Q: How can a nanobody grip a surface that mixes greasy side chains, charges of both signs and exposed strand backbone? That is the problem posed by this DUF6894 family protein from Microvirga massiliensis.

The target sequence: MARFYFHLVGAHDVIPDKDGLEVGSLAETLAEVLKAIEELRRDNPSTSTEWRGWRLDVADQSGAVAFSINLDRFLQ

The starting nanobody: QVQLQESGGGLVQAGGSLRLSCAASGRTSSIYAMGWFRQAPGKEREFVAAISLETGSTYDADSVKGRFAISRDNAKNTVYLQMNSLKPEDTAVYYCAASLVEGPFGNPELYTYWGQGTQVTVSS

A model of the two together, with the target as the first chain:
């Protein structure tokens, strides 16, 4: 188990995740994140406006970014 | 979803060259990077090379540096692996893979979609 932090980063803002979440692995975390993004995109027709310019940074306890997702790559 | 189709594998003499192709189809706008891995019989899958479709930056494993080059064709969502100066130890099934995220591209866990593989055999 490892703790990861899910930070939302915009052009002028950061919404940090101060609590984090215990997860089983990086691969499991990546799969769940991608699933959640696709569900939100499918279920919310306004994502093209709300997600522009935002990315999700998934970081470990040291603050090192394990992976990043540009949310606007999912707008189409 | 994304589907990946490799081509270009085959039998080649040591010192020869091959070019592998991987064509992506489906929801390709979500792909951040594409890469190649290989697996020889009885060995673990090994990173070969990757390219970011966002930046064009390339990444090579030390074992192939200077001999293999990854490139892309933006118009067709296709990546290529040019393999020169081939050695018998390059014999393996080569797999194309796609990542939807930025991260350490040598880690196979980063890649969400995988091709079926294409056999490369280098004879001595």
């Amino acid at each position: 188990m490892a703790r990861f932090y899910f930070h939302l980063v915009g052009a002028h803002d950061v919404i940090p995740d101060k609590d984090g979440l215990e997860v089983g692995s990086l691969a499991e975390t990546l799969a769940e994140v991608l699933k959640a993004i696709e569900e939100l995109r499918r279920d919310n027709p306004s994502t093209s406006t709300e997600w522009r310019g935002w990315r999700l940074d998934v970081a470990d306890q040291s603050g090192a970014v394990a992976f990043s997702i540009n949310l606007d790559r999912f707008l189409q | 979803q994304v589907q990946l189709q490799e081509s270009g594998g085959g039998l080649v003499q040591a010192g020869g060259s091959l070019r592998l192709s991987c064509a992506a189809s489906g929801r390709t706008s979500s792909i951040y990077a594409m890469g190649w891995f290989r697996q020889a019989p009885g060995k673990e899958r090994e990173f070969v090379a990757a390219i970011s479709l966002e930046t064009g930056s390339t990444y090579d494993a030390d074992s192939v540096k200077g001999r293999f080059a990854i490139s892309r064709d933006n118009a067709k969502n296709t990546v290529y692996l040019q393999m020169n100066s081939l050695k018998p130890e390059d014999t393996a099934v080569y797999y194309c893979a796609a990542s939807l995220v930025e991260g350490p591209f040598g880690n196979p866990e980063l890649y969400t979609y995988w091709g079926q593989g294409t056999q490369v055999t280098v004879s001595s």

A: It needs to cover nonpolar groups without stranding polar ones. All structures and binding changes here are computed, with no measurement to confirm them. Numbering is sequential along each chain, and each candidate is built on and compared with the reference, the best design so far.

Q: In the binder's CDR3, Glu109 rests on target Ala27, and Leu110 grazes target Leu30 and Phe67. What's the likely effect of E109W/L110Y?

A: Likely a loss in binding. No reliable pose emerges; two large rings may not fit here.

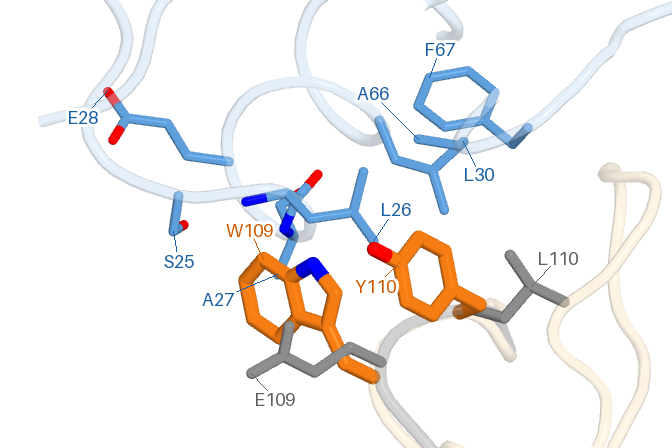
E109W/L110Y overlaid on the earlier pose near target Ala27, Leu30 and Phe67, with old side chains gray, new ones orange and target residues blue. Each close-up shows one of several predicted models, with close polar atoms joined by dashes; the text follows the consensus of the predictions, so the two can differ.

Q: Binder Ser99, in CDR3, has no lasting target contact. Does S99M damage the interface?

A: No, it likely benefits binding, and becomes the reference. Met99 also lacks steady contact, but binder Ser30 and Leu100 gain backbone hydrogen bonds to target Arg73 as Ile31 loses its own. Binder Leu110 now packs against target Phe67. The methionine may act indirectly, by repositioning the loops.

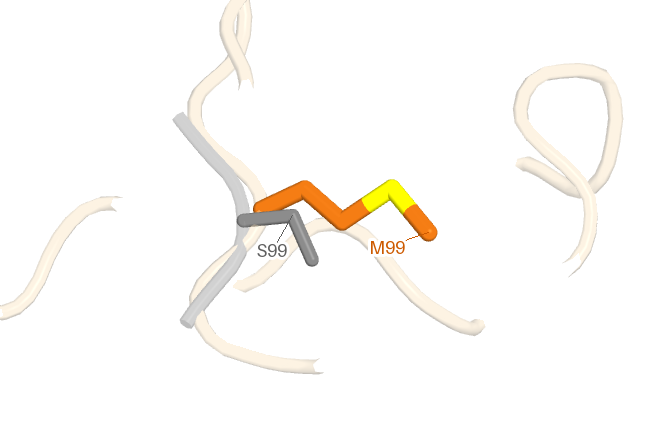
S99M, with no target residue near enough to draw.

Q: Binder Glu54, in CDR2, forms a salt bridge with target Arg73, while CDR3's Gly103 brushes target Ala66. Is E54V/G103D likely to gain or lose affinity?

A: Likely to lose a great deal, with no dependable pose. Valine cannot pair with arginine, and aspartate may restrict a bend that glycine allows.

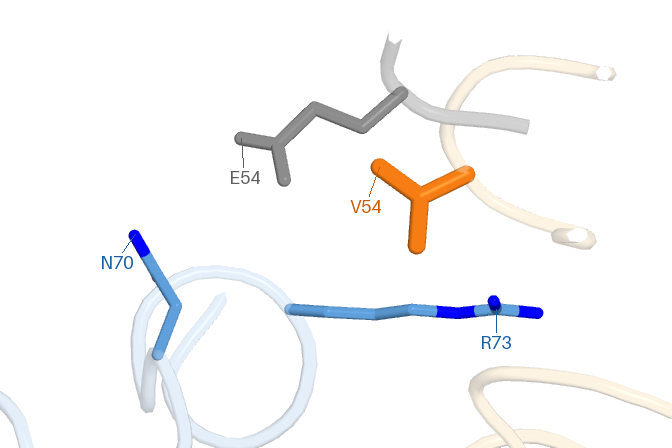
E54V beside target Asn70 and Arg73.

Q: Binder Ile31, in CDR1, skims target Arg73, and CDR3's Glu102 hydrogen-bonds to target Ser68, backbone to backbone. Does I31Y/E102I leave binding better or worse?

A: Far worse, in a prediction that settles on no pose. Isoleucine retains the backbone groups, so its branching, the lost charge or tyrosine's bulk may be responsible.

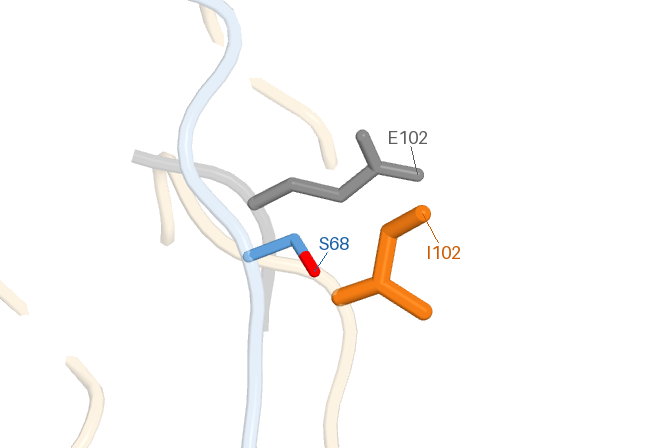
E102I beside target Ser68.

Q: Binder Ser30, in CDR1, touches target Phe74 and bonds through backbone to Arg73. Should I expect S30D/E102R, which also alters the residue paired with target Ser68, to change binding?

A: Expect a change, much for the worse, without a credible pose. Arginine at 102 might be repelled by target Arg73.

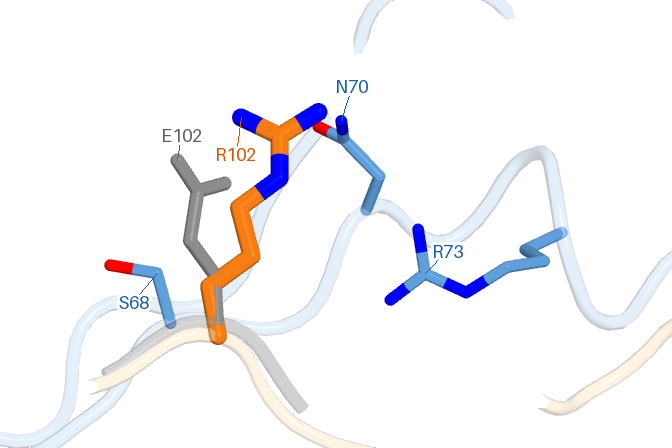
E102R overlaid on the earlier pose near target Ser68, Asn70 and Arg73.

Q: In the binder's CDR3, Asn107 just reaches target Leu26, and Glu109 lies against target Ala27. What's the likely effect of N107Y/E109P?

A: Likely a large loss, leaving placement uncertain. Proline constrains the backbone and tyrosine adds bulk; either could distort the loop.

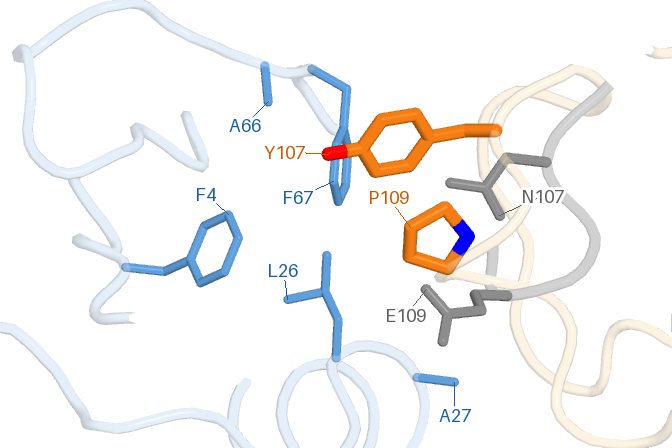
N107Y/E109P near target Leu26, Ala27 and Phe67.

Q: Binder Val101 nestles against target Leu30, Phe67 and Ile69, beside Glu102's bond to target Ser68. Does V101I/E102R damage the interface?

A: Yes, binding likely suffers badly, and no pose is convincing. E102R has now accompanied two large losses, making it suspect, though isoleucine could also crowd the patch.

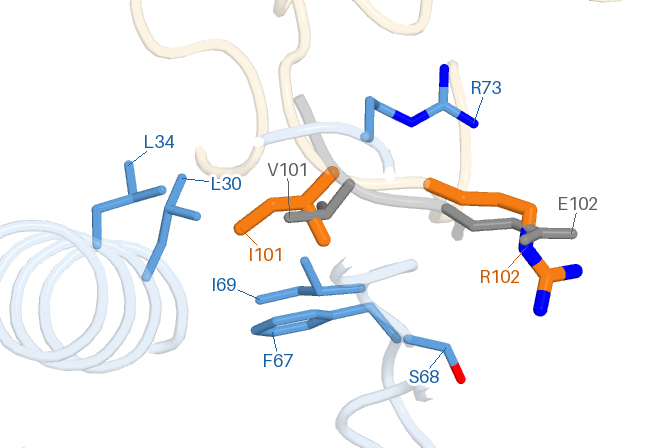
V101I/E102R near target Leu30, Phe67, Ser68, Ile69 and Arg73.

Q: Binder Glu102 pairs with target Ser68, and Leu110 presses on target Leu26 and Phe67. Is E102N/L110I likely to gain or lose affinity?

A: Likely to lose heavily, with the pose unresolved. Even these modest replacements remove a charge and shift a branch point, hinting that charge or precise shape matters.

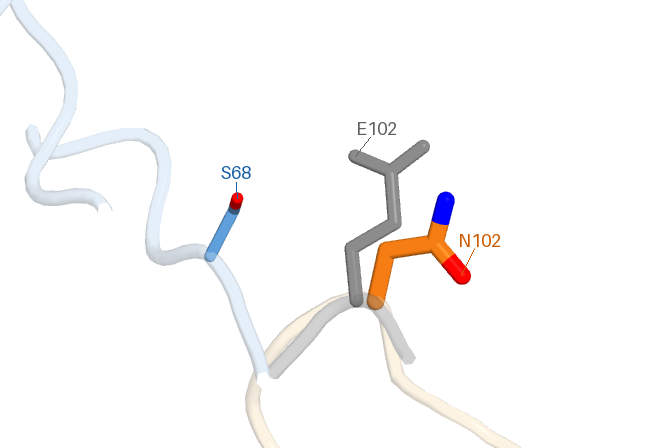
E102N overlaid on the earlier pose beside target Ser68.

Q: Binder Ser30 contacts target Arg73 and Phe74, while CDR2's Ser52 has no consistent partner. Does S30D/S52I leave binding better or worse?

A: Better, by prediction, and both carry forward. Asp30 keeps serine's contacts and adds a salt bridge to target Arg41, a plausible benefit, though Ile52 may contribute without steady contact. Binder Tyr32 and Glu54 lose their contacts with target Arg73, so Glu54's bridge appears dispensable. The result also points toward E102R as the trouble in S30D/E102R.

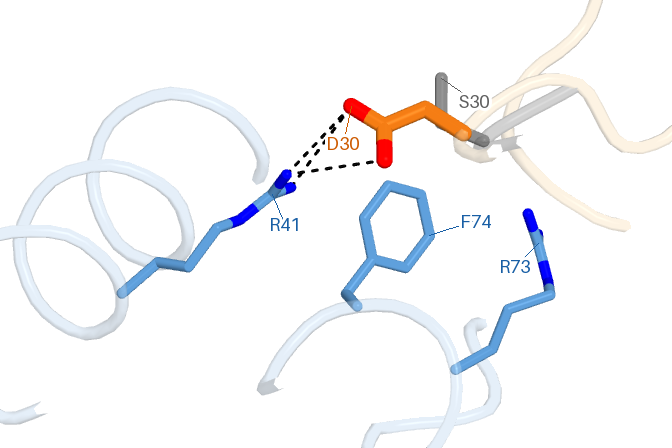
S30D near target Arg41, Arg73 and Phe74.

Q: Binder Leu100, in CDR3, touches target Leu34 and bonds through backbone to Arg73; Val101 covers target Leu30, Phe67 and Ile69. Should I expect L100E/V101P to change binding?

A: Expect it to worsen greatly, with no trustworthy pose. Glutamate brings charge to a greasy surface, and proline may bend the backbone next to the strand pairing.

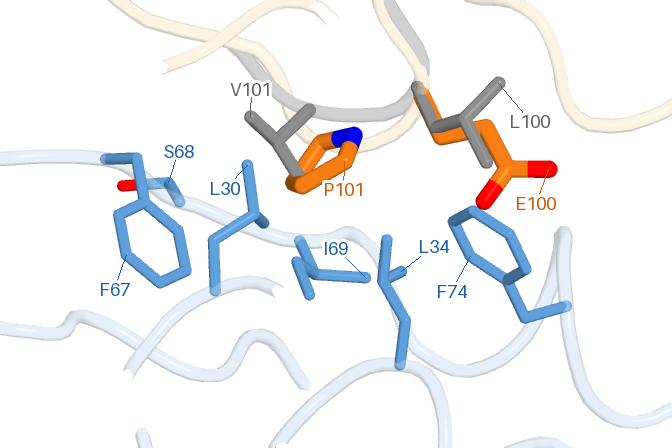
L100E/V101P overlaid on the earlier pose near target Leu30, Leu34, Phe67 and Ile69.

Q: Binder Asp30 engages target Arg41, Arg73 and Phe74, while CDR3's Pro108 has no stable contact. What's the likely effect of D30I/P108I?

A: Likely a gain, giving a new reference. Ile30 keeps only the Phe74 contact, Ile108 has no steady partner, and binder Arg27 gains a hydrogen bond to target Phe74's backbone. Binder Glu102 loses a hydrogen bond to target Asn70, and Thr112 loses packing against target Leu34. Isoleucine may suit the aromatic ring, or removing proline may relax CDR3, but the contacts don't clearly explain the gain.

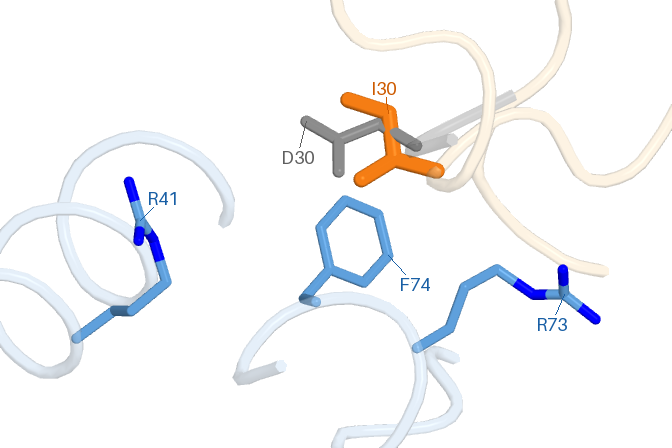
D30I near target Arg41, Arg73 and Phe74.

Q: Binder Ile30 leans on target Phe74, and Val101 on target Leu30, Phe67 and Ile69. Does I30M/V101R damage the interface?

A: Yes, binding likely suffers severely, and the pose is unclear. Burying arginine among nonpolar residues seems the likelier cause, though methionine is not cleared.

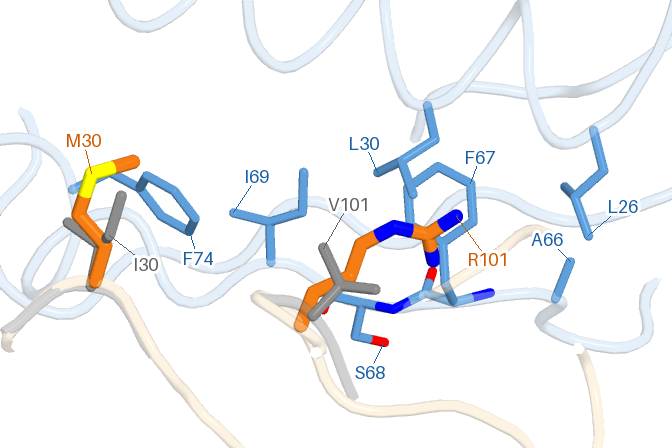
I30M/V101R overlaid on the earlier pose near target Leu30, Phe67, Ile69 and Phe74.

Q: Binder Glu109 meets target Ala27, and Leu110 meets target Leu26 and Phe67. Is E109F/L110W likely to gain or lose affinity?

A: Likely to lose substantially, with no reliable placement. As with the earlier aromatic pair, the rings may need more room than exists.

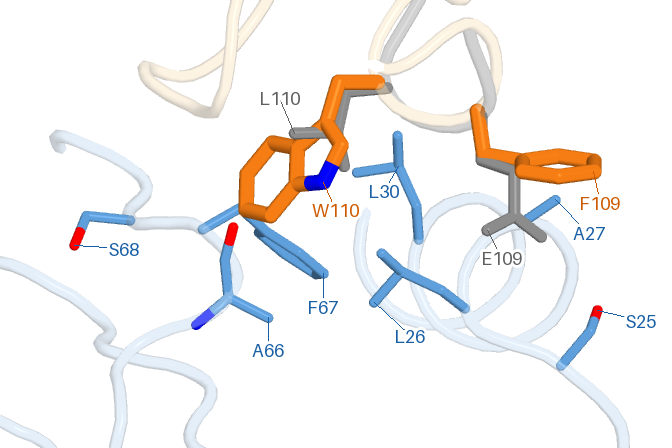
E109F/L110W overlaid on the earlier pose near target Leu26, Ala27 and Phe67.

Q: Binder Thr112, late in CDR3, grazes target Leu30 and Leu34. With Leu110 against target Leu26 and Phe67, does L110Y/T112L leave binding better or worse?

A: Predicted to be far worse, lacking a settled pose. Both side chains grow, possibly holding the loop off the target helix.

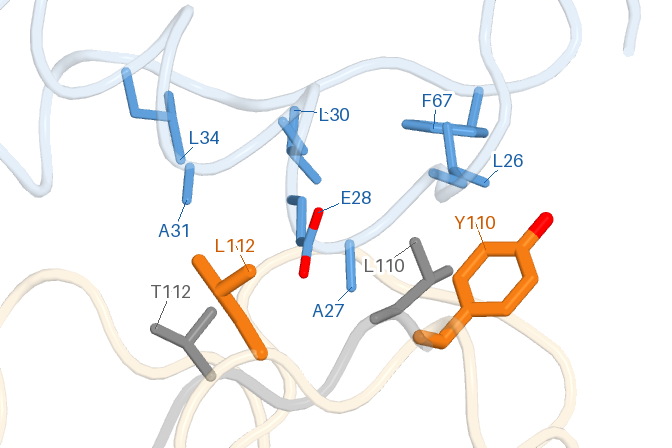
L110Y/T112L near target Leu26, Leu30, Leu34 and Phe67.

Q: Binder Val101 and Leu110 both contact target Phe67. Should I expect V101L/L110F to change binding?

A: Expect a steep decline and no dependable pose. Both stay nonpolar, which suggests that fit matters as well as greasiness.

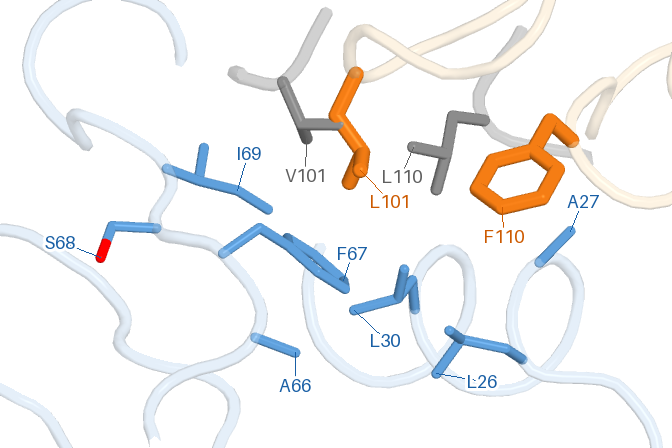
V101L/L110F near target Leu26, Leu30, Phe67 and Ile69.

Q: Binder Pro104, in CDR3, brushes target Ala66, and Leu110 rests on target Leu26 and Phe67. What's the likely effect of P104L/L110Y?

A: Likely a major loss, with placement in doubt. Tyrosine at 110 recurs in losses, though removing proline could also loosen the loop.

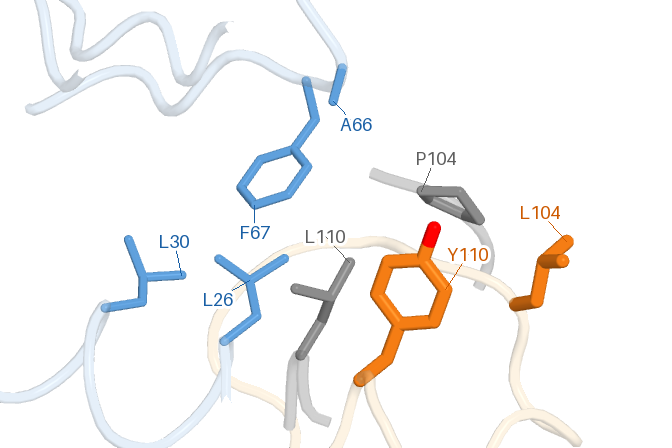
P104L/L110Y near target Leu26, Ala66 and Phe67.

Q: Binder Thr112 only skims target Leu30 and Leu34. Does T112S damage the interface?

A: No, binding likely holds, and the reference stays. Serine makes the same faint contacts, suggesting threonine's methyl adds little.

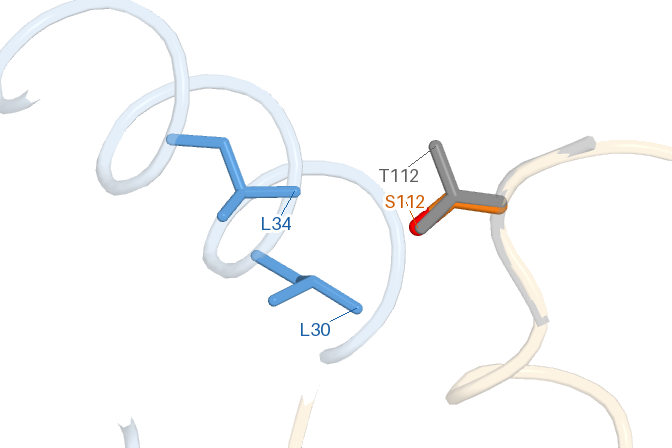
T112S beside target Leu30 and Leu34.

Q: Which design comes out best, and what does this target want?

A: The best carries S30I/S52I/S99M/P108I. It is predicted to bind far better than the start, with moderate confidence in its interface.

Its sequence: QVQLQESGGGLVQAGGSLRLSCAASGRTSIIYAMGWFRQAPGKEREFVAAIILETGSTYDADSVKGRFAISRDNAKNTVYLQMNSLKPEDTAVYYCAAMLVEGPFGNIELYTYWGQGTQVTVSS

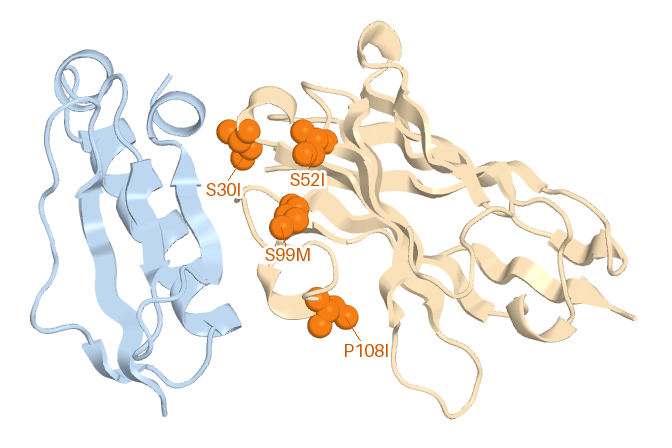
The final complex, target pale blue and binder pale orange, with side chains that differ from the start as orange spheres.

The predictions favor compact nonpolar side chains in the binder's CDR3: Val101 on target Leu30, Phe67 and Ile69, and Leu110 on target Leu26 and Phe67. They favor keeping binder Glu102, paired with target Ser68's backbone, and Glu109 against target Ala27. Target Phe74 takes aliphatic packing from binder Ile30 and Leu100, while binder Arg27 bonds to its backbone and forms a salt bridge with target Glu38, despite nearby target Arg41.

They disfavor aromatics at binder 109 and 110, added bulk or charge at 101, proline at 101 or 109, and replacing Glu102. Those warnings all come from paired replacements, so individual blame is uncertain. Every predicted gain keeps Val101, Glu102, Glu109 and Leu110 and includes a larger nonpolar side chain at a position without steady target contact.